The target is a chorismate mutase from Alphaproteobacteria, an enzyme that converts chorismate to prephenate. The site is mostly helical: a hydrophobic patch of isoleucines, bordered by many acidic side chains and a few basic ones. The binder is an 85-residue minibinder that meets it mainly through its second helix. All structures and binding effects described here are computed predictions, and none is a laboratory measurement.

Target sequence: MKKFNTIEEIRNEIDKLDLKIVELISQRKDLVSEVVKLKRKDQIIDQERIDQILKKLNLEAKKRGIPEVMIEKLWDIMIKSFIKYEEEIYDEVHKK

Starting binder sequence: SEELRAEVRDLAIYIAETKRKKAALIVRRKEVLRQIRELKGSGGDPEELEEAQREARMLKWRVEFAAMKLRFLASERARILRALQ

The predicted pose of the binder on its target:
């Protein structure tokens, strides 16, 4: 990390990081769009898969020193948002 | 068509399964919440309390996802039934 003298300097670095996070979310969206083509309607919300995701991310959060509840809250919103996206595009991606 | 009627039957099965799983999750969460109250009341092991609290959060999540699944499947079944009229 660079040494920072002002709040604005730190905020500029946070802004850059936020854009990288949005880029990764875009990549996730593209992959979700591909996988939903292969799903039945009952597979859009797959509790076993959701449990696996949360387990892996809780382990990673612990390893990196991220508060466990922080990751849980962020991925709760992430998974629910993508479920709604999958529901919205389902019919379109299953048409010829 | 027969394809749509088959889908309605499949969705009904998935809805029933989801209802059973949601009900079981709700019952289990109530049990865990009771356990938390008992541990707090007796001055129970702090680590055991933390584990029970984590389980209650996980169960709340699972109930929420089961409810989302039920709403989506029910909505889709209703839509297809209307198209078959």
């Amino acid at each position: 990390m660079k040494k920072f003298n002002t709040i604005e300097e730190i905020r500029n670095e946070i802004d850059k990081l936020d854009l990288k996070i949005v880029e990764l979310i875009s990549q996730r969206k593209d992959l979700v769009s591909e996988v939903v083509k292969l799903k039945r309607k009952d597979q859009i919300i797959d509790q076993e898969r959701i449990d696996q995701i949360l387990k892996k991310l809780n382990l990673e959060a612990k390893k990196r020193g991220i508060p466990e509840v922080m990751i849980e809250k962020l991925w709760d919103i992430m998974i629910k948002s993508f479920i709604k996206y999958e529901e919205e595009i389902y019919d379109e991606v299953h048409k010829k | 068509s027969e394809e749509l009627r088959a889908e309605v039957r499949d969705l009904a099965i998935y809805i029933a399964e989801t209802k059973r799983k949601k009900a079981a999750l709700i019952v289990r969460r109530k049990e865990v919440l009771r356990q938390i109250r008992e541990l707090k009341g007796s001055g129970g092991d702090p680590e055991e309390l933390e584990e029970a609290q984590r389980e209650a959060r996980m169960l709340k999540w699972r109930v929420e996802f089961a409810a989302m699944k039920l709403r989506f499947l029910a909505s889709e079944r209703a839509r297809i039934l209307r198209a078959l009229q």

What does E76R do in round 1? On the binder's second helix, Glu76 lies against the target's Lys41 and forms a salt bridge with it, but also sits near the like charge of the target's Asp91.

Result: The mutation is predicted to impair binding severely, and the starting design is kept. Arg76 pairs with Asp91 and touches the target's Tyr90, but puts a positive charge beside Lys41, and binder Lys69 loses its hydrogen bond to the backbone of target Ile45. Complementing Lys41 seems to matter more here than complementing Asp91.

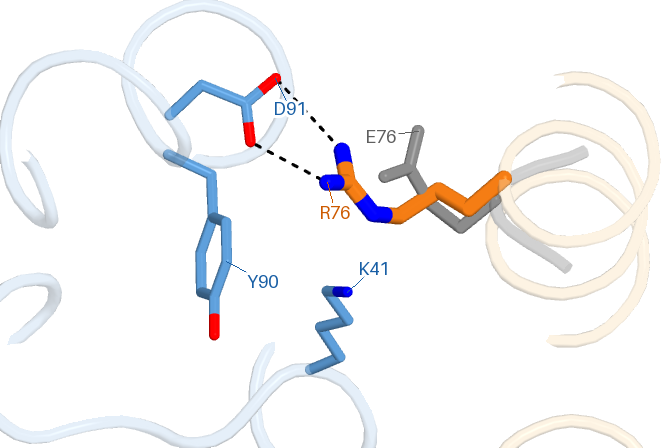
E76R with target Lys41, Tyr90 and Asp91; in close-ups the old side chain is gray, the new one orange and target residues blue. The close-ups each come from a single predicted structure, whose polar contacts are dashed; the text counts only contacts that most of the models share.

How does L39A fare in round 2? Leu39, on the binder's first helix, has no lasting contact with the target.

Result: The change is computed to be neutral and is not kept. Ala39 does not engage the target either, which probably explains the indifference.

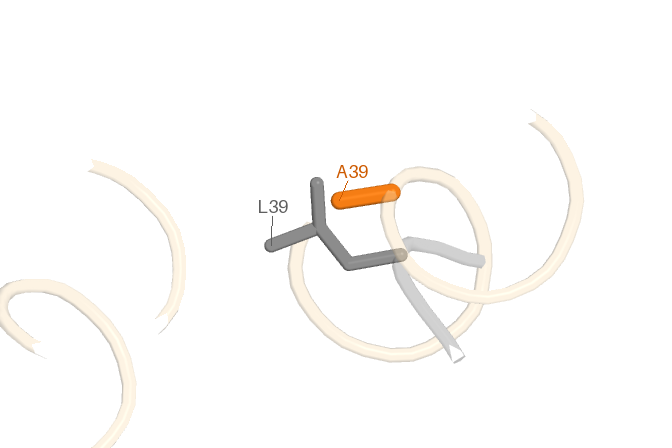
L39A, with no target residue near enough to be drawn.

What follows from Y14L in round 3? Tyr14, on the binder's first helix, hydrogen bonds to target Arg40 and rests against target Asp42.

Result: This variant is expected to be a weaker binder than the starting design. Leu14 still touches Asp42 but has no hydroxyl to offer Arg40, and the missing hydrogen bond or aromatic ring may account for the loss.

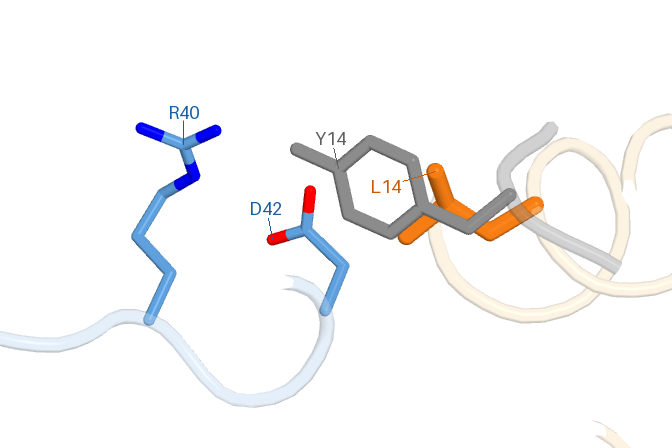
Y14L beside target Arg40 and Asp42.

What about Y14D in round 4? It replaces the same tyrosine next to target Arg40 and Asp42.

Result: The mutation is computed to be strongly unfavorable, so Tyr14 stays. Asp14 loses the tyrosine's contacts and brings a negative charge close to Asp42. Despite some added packing elsewhere, binder Glu7 loses its salt bridge to target Lys41, and binder Lys69 its hydrogen bond to the Asp42 backbone. Repulsion plausibly explains why aspartate costs more than leucine.

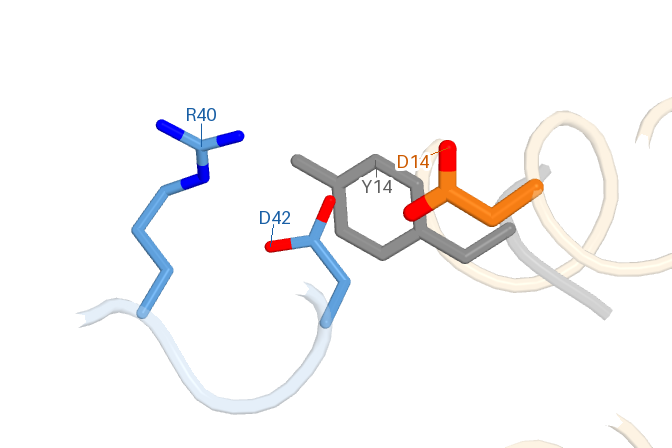
Y14D beside target Arg40 and Asp42.

How does the interface take M68W in round 5? The binder's Met68, on the second helix, packs against target Lys80 and Ile83.

Result: Tryptophan is predicted to impair binding greatly and is dropped. The variant cannot be placed reliably on the target, so its contacts are unknown. A rigid double ring may be too bulky for the space that flexible methionine fills.

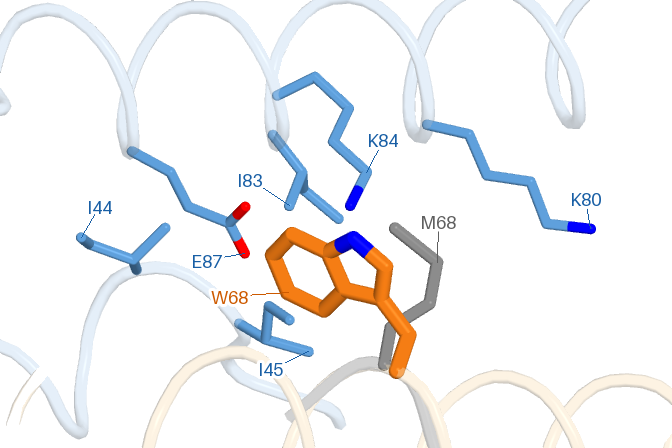
M68W laid onto the earlier design's pose, with target Ile44, Ile45, Lys80, Ile83, Lys84 and Glu87.

What happens with Y14N+W61Y+F72H in round 6? Binder Tyr14 contacts target Arg40 and Asp42. On the second helix, Trp61 lies against target Leu54 and Asp76, hydrogen bonding to the latter, while Phe72 covers target Lys41, Ile44 and Glu87.

Result: The combination is computed to be unfavorable, leaving the starting design in place. Asn14 only grazes Asp42. Tyr61 keeps both packing partners but hydrogen bonds to target Glu72 instead, and His72 hydrogen bonds to Glu87 and the Lys41 backbone while losing Ile44. The new polar contacts apparently do not repay what is lost, though no single mutation can be blamed.

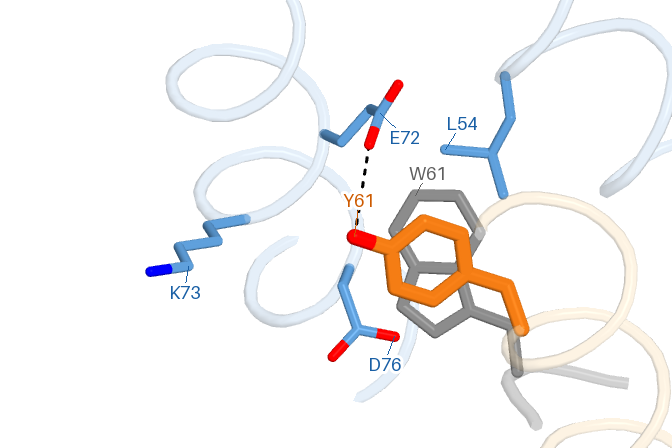
W61Y with target Leu54, Glu72, Lys73 and Asp76.

What is the effect of K69A in round 7? From the binder's second helix, Lys69 lies along target Asp42 and Ile45 and hydrogen bonds to the backbone of each.

Result: The variant is expected to be a much weaker binder, and Lys69 is retained. Ala69 touches only Ile45 and makes neither bond. The lysine probably acts as an anchor, its long chain delivering an amino group to backbone carbonyls.

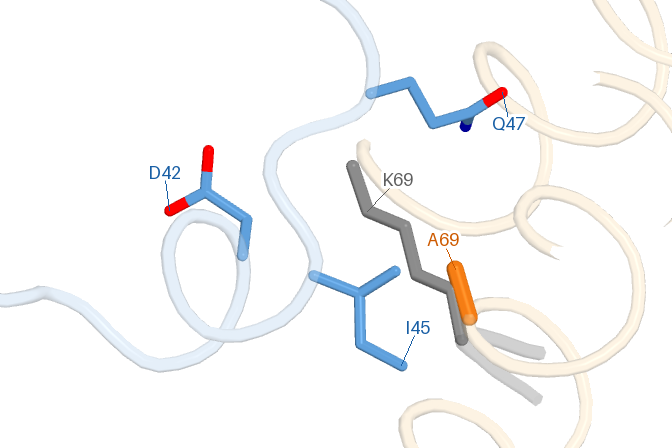
K69A with target Asp42, Ile45 and Gln47.

Where does W61R lead in round 8? The binder's Trp61 touches target Leu54 and Asp76 and donates a hydrogen bond to that aspartate.

Result: The mutation is predicted to improve binding and becomes part of the best design so far. Arg61 packs against the same two residues, without the hydrogen bond. The contacts alone do not explain the gain, but a positive charge may suit the acidic surroundings of target Glu72 and Asp76.

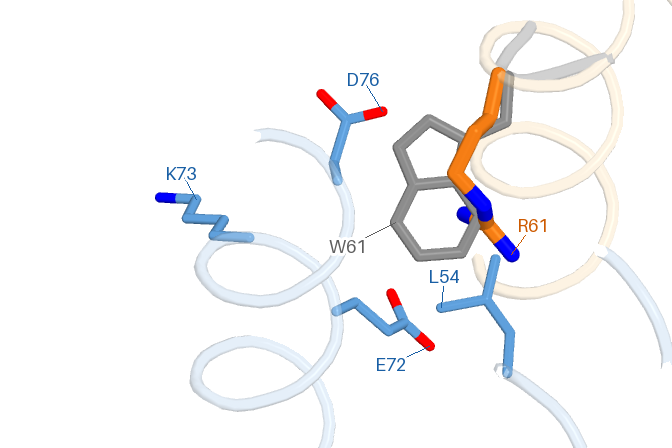
W61R with target Leu54, Glu72, Lys73 and Asp76.

With Arg61 in place, what does E76V do in round 9? Binder Glu76 still forms its salt bridge with target Lys41, close to target Asp91.

Result: Valine is computed to be unfavorable and is not adopted. It still touches Lys41, as binder Leu11 now does, but the salt bridge is gone. That pairing appears to be worth more than relief from repulsion by Asp91.

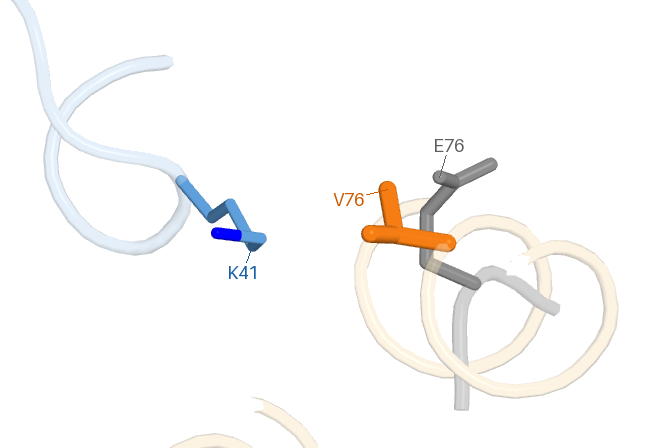
E76V beside target Lys41.

How does M68Q compare in round 10? The binder's Met68 rests on target Lys80 and Ile83.

Result: This is expected to be a weaker binder than the best design so far. Gln68 leaves both partners and touches target Ile45 instead. Although similar in length to methionine, its polar amide is probably a poorer match for Ile83 and the hydrocarbon stem of Lys80.

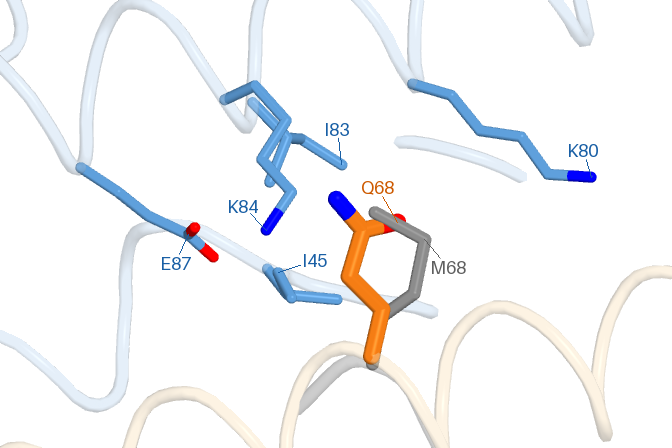
M68Q with target Ile45, Lys80, Ile83, Lys84 and Glu87.

What comes of R57Y+E76Q+R79D in round 11? All three binder residues make salt bridges from the second helix: Arg57 to target Glu72, Glu76 to target Lys41, and Arg79 to target Asp91.

Result: Together the mutations are predicted to impair binding, and they are set aside. Tyr57 hardly reaches Glu72, Gln76 holds Lys41 by a hydrogen bond and packing, and Asp79 faces the like charge of Asp91. Binder Arg54 also loses its salt bridge to target Glu68. Poorer charge matching is the likely cause, with each mutation's share unknown.

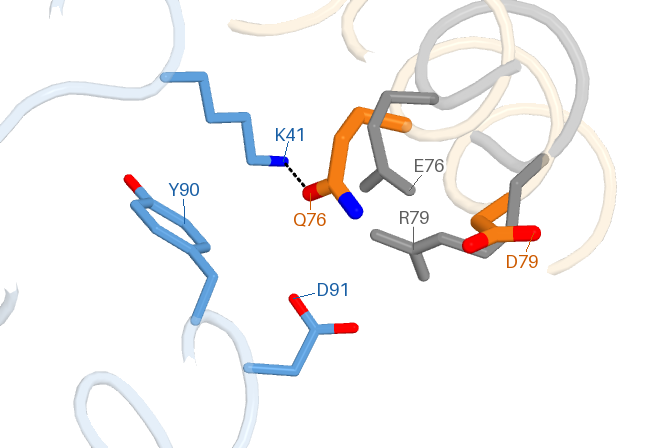
E76Q+R79D with target Lys41, Tyr90 and Asp91.

What does F72W change in round 12? The ring of binder Phe72 sits against target Lys41, Ile44 and Glu87.

Result: The mutation is computed to be favorable and is carried forward with W61R. Trp72 keeps those contacts, extends to target Ile45 and Tyr90, and hydrogen bonds to the Lys41 backbone. The indole probably suits this spot because it combines a broader surface with a hydrogen bond donor.

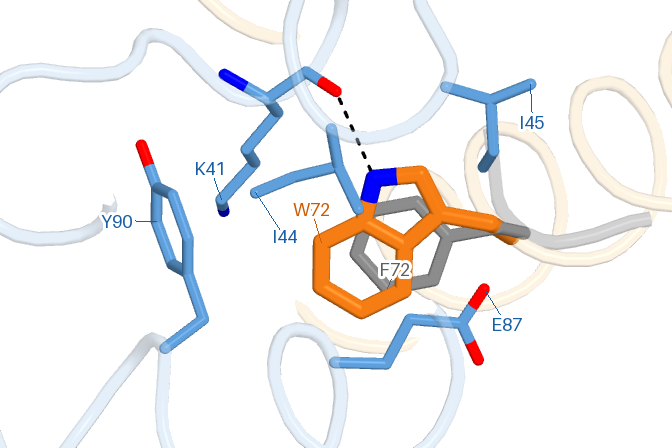
F72W with target Lys41, Ile44, Ile45, Glu87 and Tyr90.

How does R62K turn out in round 13? Arg62, on the binder's second helix, touches target Gln47 and forms a salt bridge with target Asp51.

Result: Predicted binding is essentially unchanged, and Arg62 stays. Lys62 reproduces both contacts, suggesting that either long, positive side chain serves.

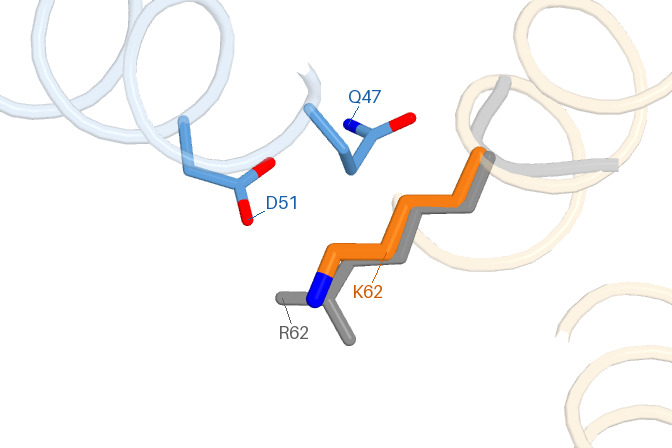
R62K with target Gln47 and Asp51.

What about I13R+L70I+R79K in round 14? In the binder, Ile13 on the first helix and Leu70 on the second make no persistent target contact. Arg79 pairs with target Asp91 but lies near the positive charge of target Lys41.

Result: The variant is expected to be a stronger binder and becomes the best design so far. Lys79 keeps the salt bridge without the close approach to Lys41, while Arg13 and Ile70 stay off the interface. Reduced repulsion may help, as might effects within the binder, but the three mutations cannot be separated.

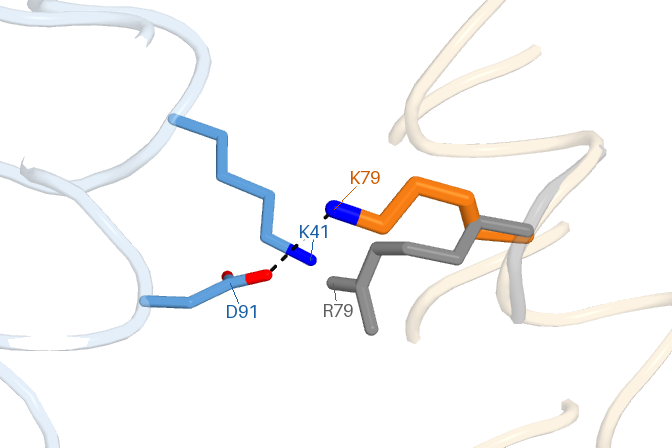
R79K with target Lys41 and Asp91.

What happens with F65N in round 15? Phe65, on the binder's second helix, nestles among target Ile45, Ile50, Ile79, Lys80 and Ile83.

Result: The mutation is computed to be roughly neutral and is not kept. Asn65 gives up that packing and hydrogen bonds to target Gln47, while binder Glu64 gains packing against Lys80. These contacts do not readily explain why losing so much hydrophobic surface costs so little.

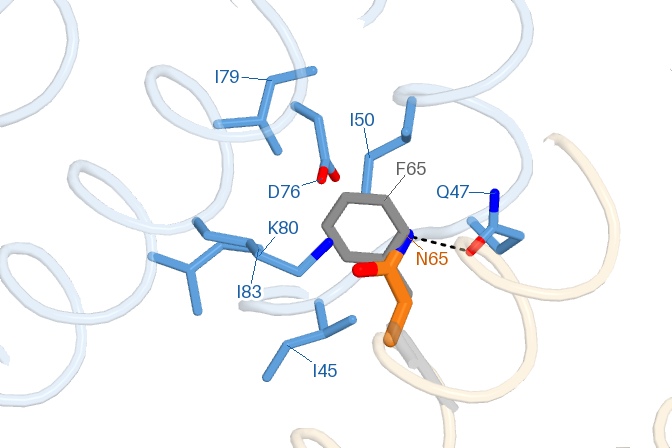
F65N with target Ile45, Gln47, Ile50, Asp76, Ile79, Lys80 and Ile83.

How does E7W+M68Q+W72M fare in round 16? Glu7, on the binder's first helix, forms a salt bridge with target Lys41. Binder Met68 touches target Lys80 and Ile83, and binder Trp72 spans target Lys41, Ile44, Ile45, Glu87 and Tyr90.

Result: The set is predicted to impair binding sharply and is discarded. Trp7 merely brushes target Arg40, Lys41 and Asp42, Gln68 again shifts to Ile45, and Met72 loses Tyr90 and the hydrogen bond to the Lys41 backbone. M68Q, unfavorable alone in round 10, probably contributes, and the other losses may add to it.

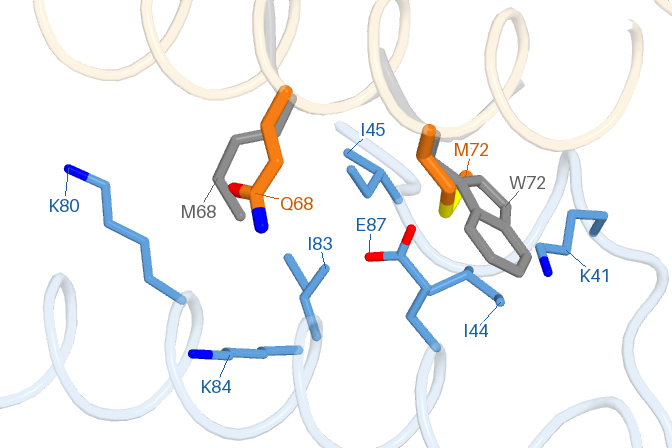
M68Q+W72M with target Lys41, Ile44, Ile45, Lys80, Ile83, Lys84 and Glu87.

Which design ranks highest overall? It is the one from round 14, carrying I13R+W61R+L70I+F72W+R79K, and it is expected to be a much stronger binder than the starting design. In its confidently modelled interface, binder Arg61 also forms a salt bridge with target Glu72, while binder Tyr14 touches target Asp42 without the hydrogen bond to Arg40.

Final binder sequence: SEELRAEVRDLARYIAETKRKKAALIVRRKEVLRQIRELKGSGGDPEELEEAQREARMLKRRVEFAAMKIRWLASERAKILRALQ

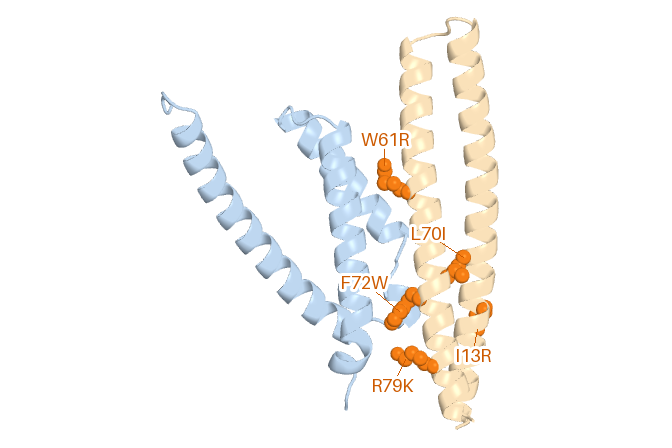
The whole final complex, with the target pale blue, the binder pale orange and side chains that differ from the start as orange spheres.

What does this target want from a binder? At the center of the interface, the predictions favor a flexible hydrophobic methionine at binder position 68, a lysine at 69 that reaches the backbone of target Asp42 and Ile45, and a tryptophan at 72 that both packs broadly and donates a hydrogen bond. Tyrosine is preferred at binder position 14. Binder Phe65 covers the isoleucine patch, yet asparagine does about as well, so extensive contact need not make a residue essential.

Around that center, the predictions favor matched charges: arginine at binder position 61, arginine or lysine at 62, and glutamate at 76 opposite target Lys41. The best design also has positive residues at 54, 57 and 79, facing target Glu68, Glu72 and Asp91, though none is tested alone. The predictions disfavor tryptophan or glutamine at binder position 68, truncation at 69, leucine and especially aspartate at 14, and removing or, worse, reversing the negative charge at 76.